Biochemist: The target is a DUF1364 domain-containing protein from Pseudomonadota: MTDLRKLARGQPCQLRLPGICNHDNETTVLAHVKAGWCGSSKPPDICGIWMCSNCHDVFDGRRYSEYSRTELDAEALRALTQQLVWYVRHGVVRW

The starting binder is a nanobody, numbered sequentially along its chain: QVQLVESGGGLVQPGRSLRLSCAASGYSIAFYYLAWYRQAPGKQRELVASIGIFGRTYYADSVKGRFTISRDNGKNTVYLQMNSLKPEDTAVYYCNVDWWEYWGQGTQVTVSS

The predicted pose of the binder on its target:
């Protein structure tokens, strides 16, 4: 059984927002994407993207940036798609 | 398979310009994060410039104001315009799309007085 939160340790940021990303793999966590999630608890770990600390703070609204919510959500769609492809290619998810 | 082909490198004198191109095949680059990296002998590969899906850019401090990254989705190509070249810019330049496993072969840029 793969622990997706542990798997995120040391991984490159998938969001890689130009001008925001610190490119510091040591800060990477599995950042949960809440779009379409109606509960007060976090979405399942499969609904997550590897994000460095800077991208994570901007995406979650804890840090100001010039990125609009629309831009952030589109970048997250890009990153989540690549995250899922990575999981399939590396045998984390069977398809 | 996705293939990336860099071109436009060469030997130039300081102060001159070069334009690097990276042609992608196999997939459209329209929904990809794109970047240029460089690696000088004895040094680690470093991020030079990147461009997101909405055209927002990043430049390393060492090249800011001199280099410009751009994309032409119709030609499936990303560019790096390098102006006011310095000897310190000497390196092999690599393009990269969104996923680390899609690297080009690199193109050598040598800036020598």
């Amino acid at each position: 059984m793969t622990d997706l939160r542990k798997l995120a340790r040391g991984q490159p940021c998938q969001l890689r927002l130009p001008g925001i990303c610190n490119h510091d793999n040591e800060t990477t966590v599995l950042a949960h994407v809440k779009a379409g999630w109606c509960g007060s608890s976090k979405p399942p770990d499969i609904c997550g993207i590897w994000m460095c600390s800077n991208c994570h703070d901007v995406f979650d609204g804890r840090r100001y940036s010039e990125y609009s919510r629309t831009e952030l959500d589109a970048e997250a769609l890009r990153a989540l798609t690549q995250q899922l492809v990575w999981y399939v290619r590396h045998g984390v998810v069977r398809w | 398979q996705v293939q990336l082909v860099e071109s436009g490198g060469g030997l130039v004198q300081p102060g001159r310009s070069l334009r690097l191109s990276c042609a992608a095949s196999g997939y459209s680059i329209a929904f990809y994060y794109l970047a240029w990296y460089r690696q000088a002998p004895g040094k680690q590969r470093e991020l030079v410039a990147s461009i997101g899906i909405f055209g927002r850019t990043y430049y390393a401090d060492s090249v800011k104001g001199r280099f410009t990254i751009s994309r032409d989705n119709g030609k499936n190509t990303v560019y790096l315009q390098m102006n006011s070249l310095k000897p310190e810019d000497t390196a092999v330049y690599y393009c990269n799309v969104d996923w680390w496993e899609y690297w080009g072969q690199g193109t050598q840029v040598t800036v020598s007085s």

How does it sit?

Structural biologist: CDR1 and CDR2 cover the target's helix around Ala74 and Arg78 and the loops bearing Pro18 and Tyr67. CDR3 reaches the target's Gln14, Arg16, Gln82 and Arg89. All structures and outcomes here are computed predictions, with nothing measured in a lab.

Biochemist: Does changing the binder's glutamate 101 to leucine, in CDR3, make it stick better?

Structural biologist: Yes, predicted binding improves, and this becomes the baseline. Glu101 forms a salt bridge with the target's Arg89, whereas leucine only grazes it and Gln82. However, the binder's Trp100 now packs against the target's Val85 and Arg89, which may outweigh that loss. The binder's Asp98 also loses its bridge to the target's Arg16.

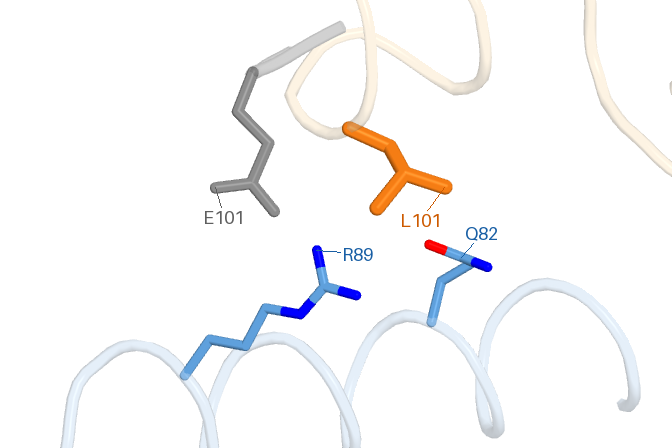
Glutamate 101 to leucine beside Gln82 and Arg89, with the old side chain gray, the new one orange and target residues blue. The close-ups each come from a single predicted structure, whose polar contacts are dashed; some don't hold up in repeat predictions, and the text doesn't count them.

Biochemist: Do isoleucine 53 to valine and tyrosine 58 to lysine, together in CDR2, compromise recognition?

Structural biologist: Yes, severely in the prediction, so neither stays. In the baseline, Ile53 rests on the target's Ala74 and Glu75, and Tyr58 on its Pro18. The mutant cannot be placed reliably, so I can neither describe new contacts nor blame one mutation.

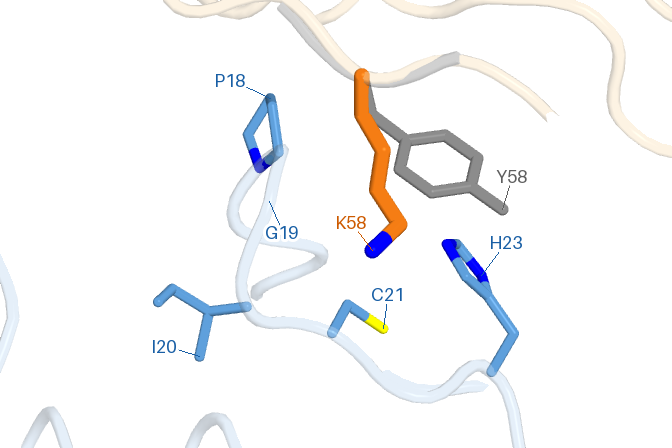
Tyrosine 58 to lysine, overlaid on the earlier pose, near the target's Pro18, Gly19 and His23.

Biochemist: After tryptophan 99 to leucine in CDR3, does the binder attach better?

Structural biologist: No, it is predicted to attach less well, and the baseline stands. Tryptophan spans the target's Pro12, Gln14, Arg16 and Trp86 and hydrogen-bonds to Gln14. Leucine keeps only Pro12, so lost coverage is the likely cost here.

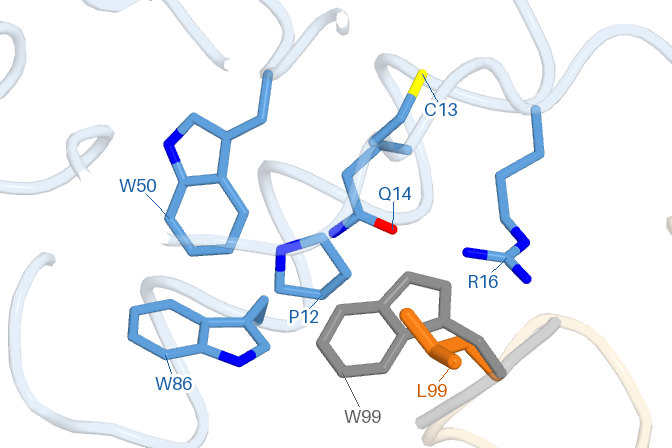
Tryptophan 99 to leucine among the target's Pro12, Gln14, Arg16 and Trp86.

Biochemist: Is the isoleucine 51 to phenylalanine mutant a stronger binder or a weaker one?

Structural biologist: A weaker one, by prediction, and it is dropped. Either side chain at this CDR2 position scarcely reaches the target's Pro18, so the contacts don't explain the loss.

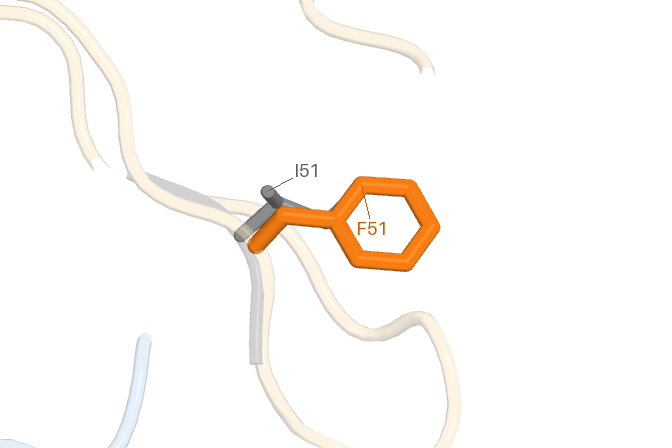
Isoleucine 51 to phenylalanine, with no target residue near enough to draw.

Biochemist: Does tyrosine 58 to phenylalanine help it stick?

Structural biologist: No, predicted binding stays roughly where it is, so tyrosine remains. Both rings lie against the target's Pro18, suggesting that the hydroxyl adds little.

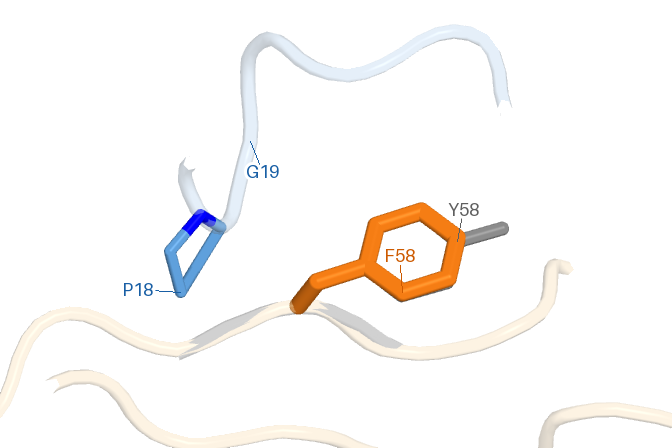
Tyrosine 58 to phenylalanine beside the target's Pro18 and Gly19.

Biochemist: Does isoleucine 53 to asparagine compromise recognition?

Structural biologist: Yes, modelled recognition suffers, and we keep isoleucine. Asparagine hydrogen-bonds to the target's Glu75 through both side chain and backbone, but gives up Ala74. Polar groups must shed water to pair, so those bonds may not repay the lost nonpolar packing.

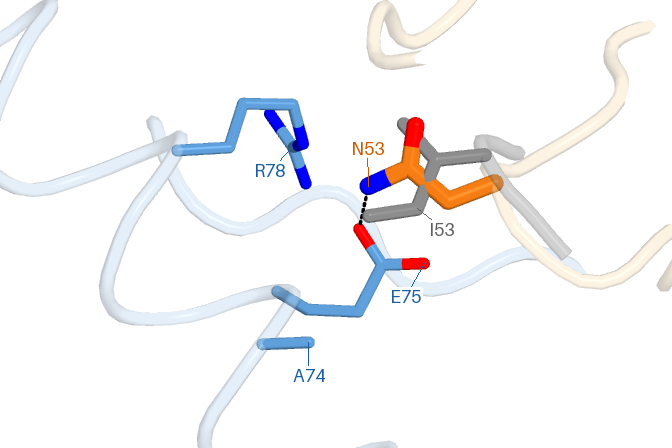
Isoleucine 53 to asparagine near the target's Ala74, Glu75 and Arg78.

Biochemist: With tyrosine 33 to phenylalanine in CDR1, does it attach better?

Structural biologist: No, less well in the model, so Tyr33 stays. Both rings pack on the target's Arg16, Pro18 and Arg78, although the binder's Trp99 loses its packing on the target's Gln14. The hydroxyl seems to matter, but no direct hydrogen bond explains why.

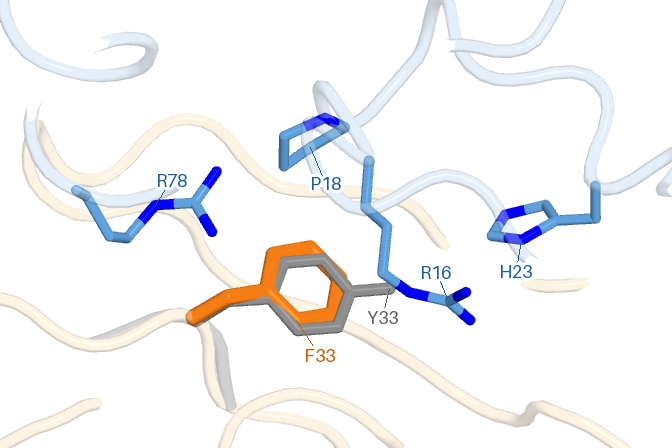
Tyrosine 33 to phenylalanine among the target's Arg16, Pro18 and Arg78.

Biochemist: Is a mutant combining aspartate 98 to glutamate with tryptophan 99 to leucine stronger or weaker?

Structural biologist: Stronger, in the prediction, and both mutations enter the baseline. Asp98 bridges only to the target's Arg78. Glutamate, one carbon longer, bridges to both Arg16 and Arg78, and adds a backbone hydrogen bond to Arg16. Leu99 packs on the target's Pro12 and Arg16, covering less than tryptophan. Since leucine alone is unfavorable, glutamate probably drives the gain, though we don't see it without leucine.

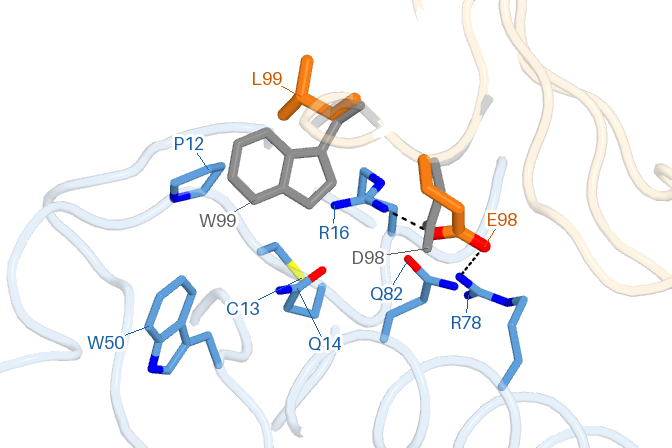
Aspartate 98 to glutamate and tryptophan 99 to leucine near the target's Pro12, Arg16, Arg78 and Gln82.

Biochemist: Do glycine 52 to glutamate in CDR2 and leucine 101 to phenylalanine make it stick better?

Structural biologist: No, predicted binding is far worse, and both are discarded. Gly52 hardly meets the target, while glutamate packs on its Pro18 and Tyr67 and hydrogen-bonds to Tyr67, but brings negative charge close to its Glu75. Phe101 packs on the target's Arg89, which leucine only brushes. The binder's Arg56 also loses contacts with the target's Glu66. Repulsion is plausible, but the mutations aren't separated.

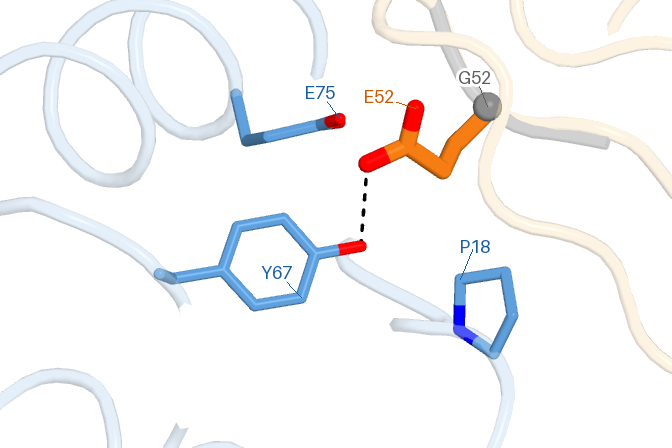
Glycine 52 to glutamate near the target's Pro18, Tyr67 and Glu75.

Biochemist: Does glutamate 98 to asparagine compromise recognition?

Structural biologist: Yes, the predicted loss is large, so Glu98 stays. The shorter, neutral asparagine still touches the target's Gln82 but loses both salt bridges and the backbone bond to Arg16. That argues for a negative charge between the target's two arginines.

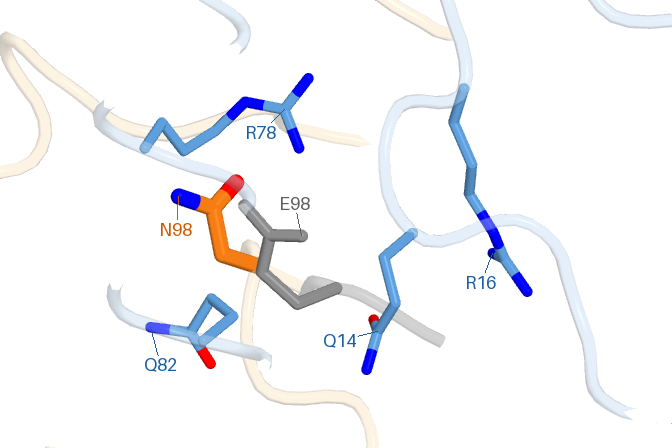
Glutamate 98 to asparagine near the target's Arg16, Arg78 and Gln82.

Biochemist: After tyrosine 58 to tryptophan, does it attach better?

Structural biologist: No, about as before in the model, and the baseline is unchanged. Both cover the target's Pro18 and Gly19. With phenylalanine also tolerated, any of these rings seems sufficient.

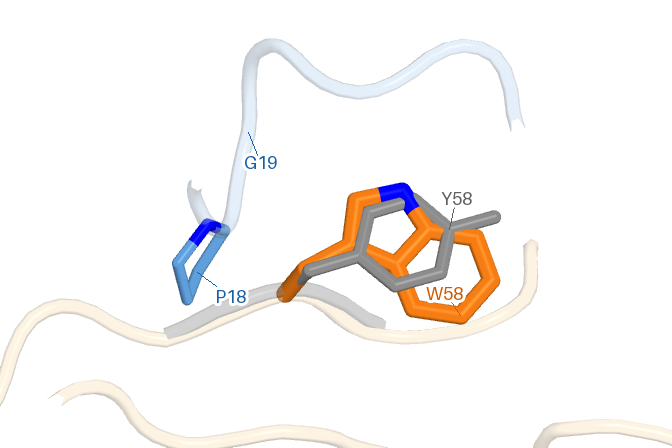
Tyrosine 58 to tryptophan beside the target's Pro18 and Gly19.

Biochemist: Does tyrosine 32 to asparagine, in CDR1, give a stronger or weaker binder?

Structural biologist: A stronger one, as computed, and Asn32 joins the baseline. Both residues only skim the target's Arg78 and Gln82, so contacts don't account for the gain. An effect on the loop's shape is possible, but that is a guess.

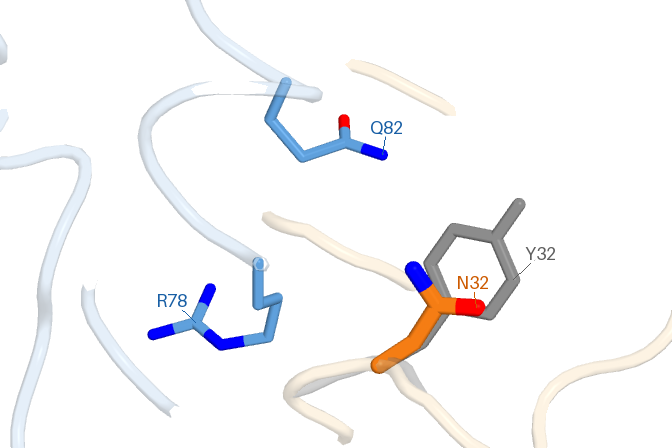
Tyrosine 32 to asparagine near the target's Arg78 and Gln82.

Biochemist: Does serine 50 to isoleucine, in CDR2, make it stick better?

Structural biologist: No, it makes predicted binding much worse, and serine is retained. Serine just grazes the target's Pro18, and isoleucine grazes Arg16 and His23 too. Meanwhile the binder's Leu47 comes off His23, and its Arg56 and Glu98 lose hydrogen bonds to the target's Glu66 and Arg16, respectively. The added bulk may shift how the binder sits.

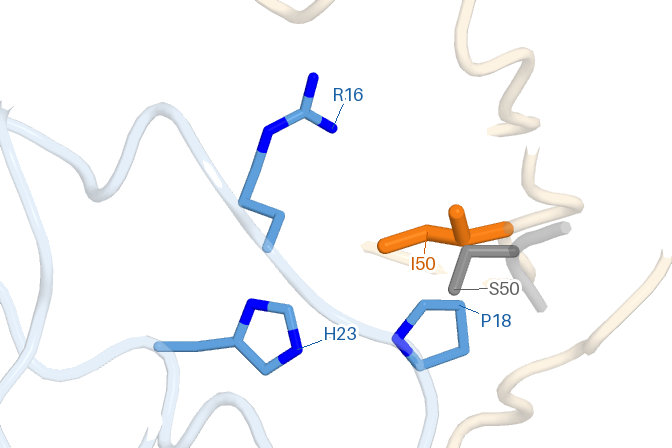
Serine 50 to isoleucine near the target's Arg16, Pro18 and His23.

Biochemist: Does tryptophan 100 to tyrosine, in CDR3, compromise recognition?

Structural biologist: Yes, predicted recognition is poorer, so tryptophan stays. It hydrogen-bonds to the target's Gln82 and packs on Val85, Trp86, Arg89 and His90. Tyrosine turns toward the target's Pro12 and Trp50, bonding to Gln11 and keeping only Trp86. The binder's Glu98 also loses its links to the target's Arg16, so the larger ring may steady the whole loop.

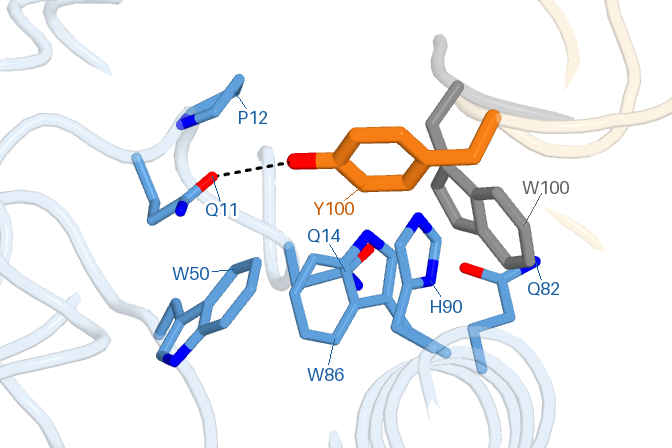
Tryptophan 100 to tyrosine among the target's Gln11, Pro12, Trp50, Gln82, Trp86 and His90.

Biochemist: With serine 50 to asparagine and isoleucine 53 to threonine, does it attach better?

Structural biologist: No, it is expected to attach less well, and neither is kept. Asn50 presses more closely than serine on the target's Pro18. Thr53 trades packing on the target's Ala74 and Glu75 for a backbone hydrogen bond to Glu75. Both echo earlier losses at these positions, and either could be responsible.

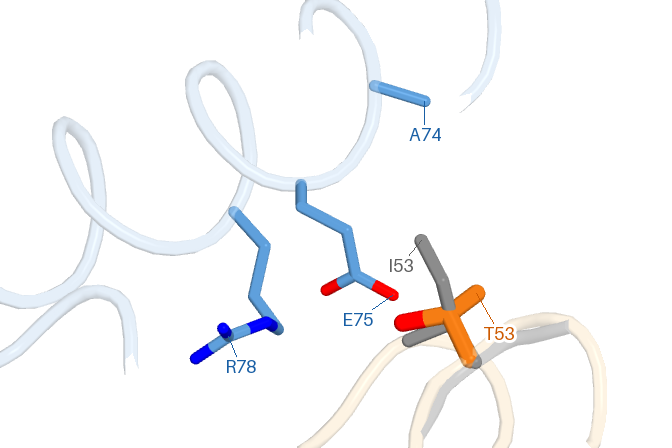
Isoleucine 53 to threonine near the target's Ala74, Glu75 and Arg78.

Biochemist: Is phenylalanine 31 to tryptophan, in CDR1, stronger or weaker?

Structural biologist: Neither; predicted binding is equivalent, and Phe31 remains. Both pack on the target's Leu77 and Arg78. Tryptophan also reaches Ala74, apparently without benefit.

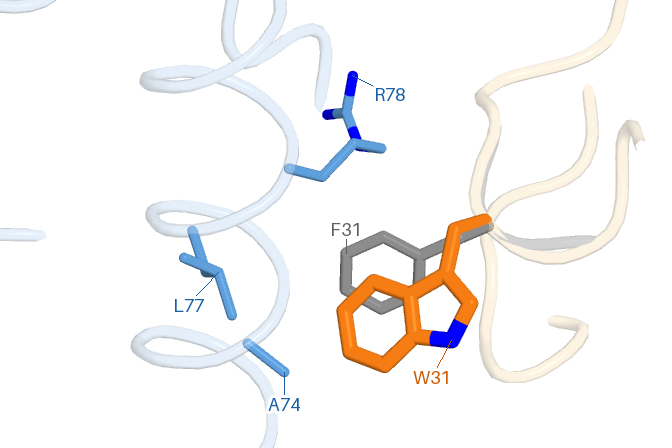
Phenylalanine 31 to tryptophan against the target's Ala74, Leu77 and Arg78.

Biochemist: Does phenylalanine 54 to leucine, in CDR2, make it stick better?

Structural biologist: No, modelled binding is about the same, and the baseline holds. Phenylalanine touches the target's Glu71 and Ala74, and leucine only Glu71, so a ring seems optional here.

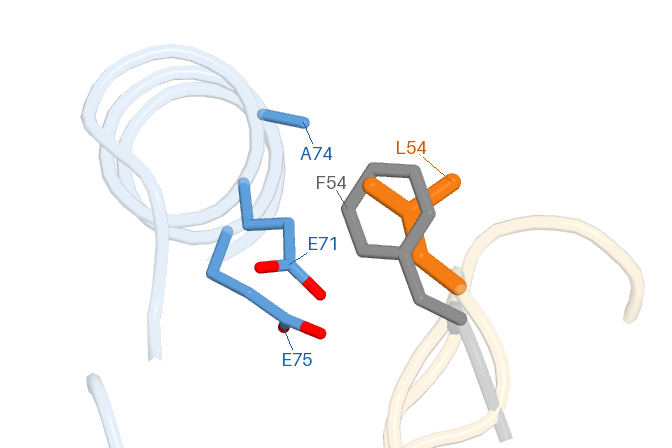
Phenylalanine 54 to leucine near the target's Glu71, Ala74 and Glu75.

Biochemist: Which design comes out best overall?

Structural biologist: The one carrying tyrosine 32 to asparagine, aspartate 98 to glutamate, tryptophan 99 to leucine and glutamate 101 to leucine. It has a confidently modelled interface and is predicted to bind far better than the start: QVQLVESGGGLVQPGRSLRLSCAASGYSIAFNYLAWYRQAPGKQRELVASIGIFGRTYYADSVKGRFTISRDNGKNTVYLQMNSLKPEDTAVYYCNVELWLYWGQGTQVTVSS

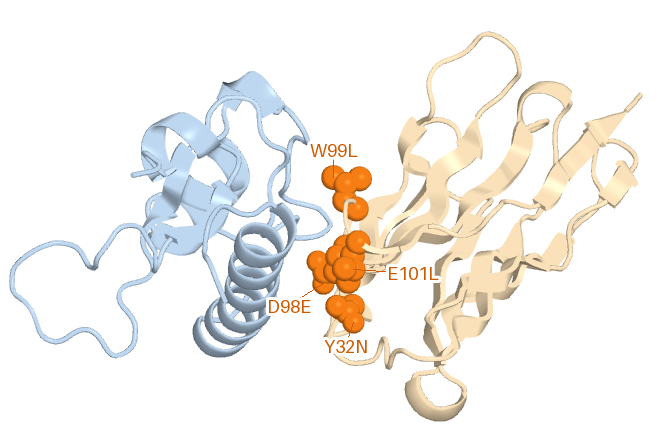
The whole final complex, with the target pale blue, the binder pale orange and side chains that differ from the start as orange spheres.

Biochemist: So what does this target want from a binder?

Structural biologist: The predictions favor a CDR3 with glutamate at 98, bridging the target's Arg16 and Arg78, and tryptophan at 100, lying along its helix from Gln82 to His90. Leucine does better than glutamate at 101, but at 99 it is favored only together with Glu98.

Elsewhere on the binder, they favor tyrosine at 33, asparagine over tyrosine at 32, a small serine at 50 and nonpolar isoleucine at 53 against the target's Ala74. Positions 31 and 58 accept different aromatic rings, and 54 accepts leucine. The binder's Arg56 pairs with the target's Glu71, and its framework Leu47 rests on the target's His23, though neither is varied.

The predictions argue against losing the charge at 98, shrinking the ring at 100, adding bulk at 50 or 51, or making 53 polar. More tentatively, they discourage an acidic side chain near the target's Glu75.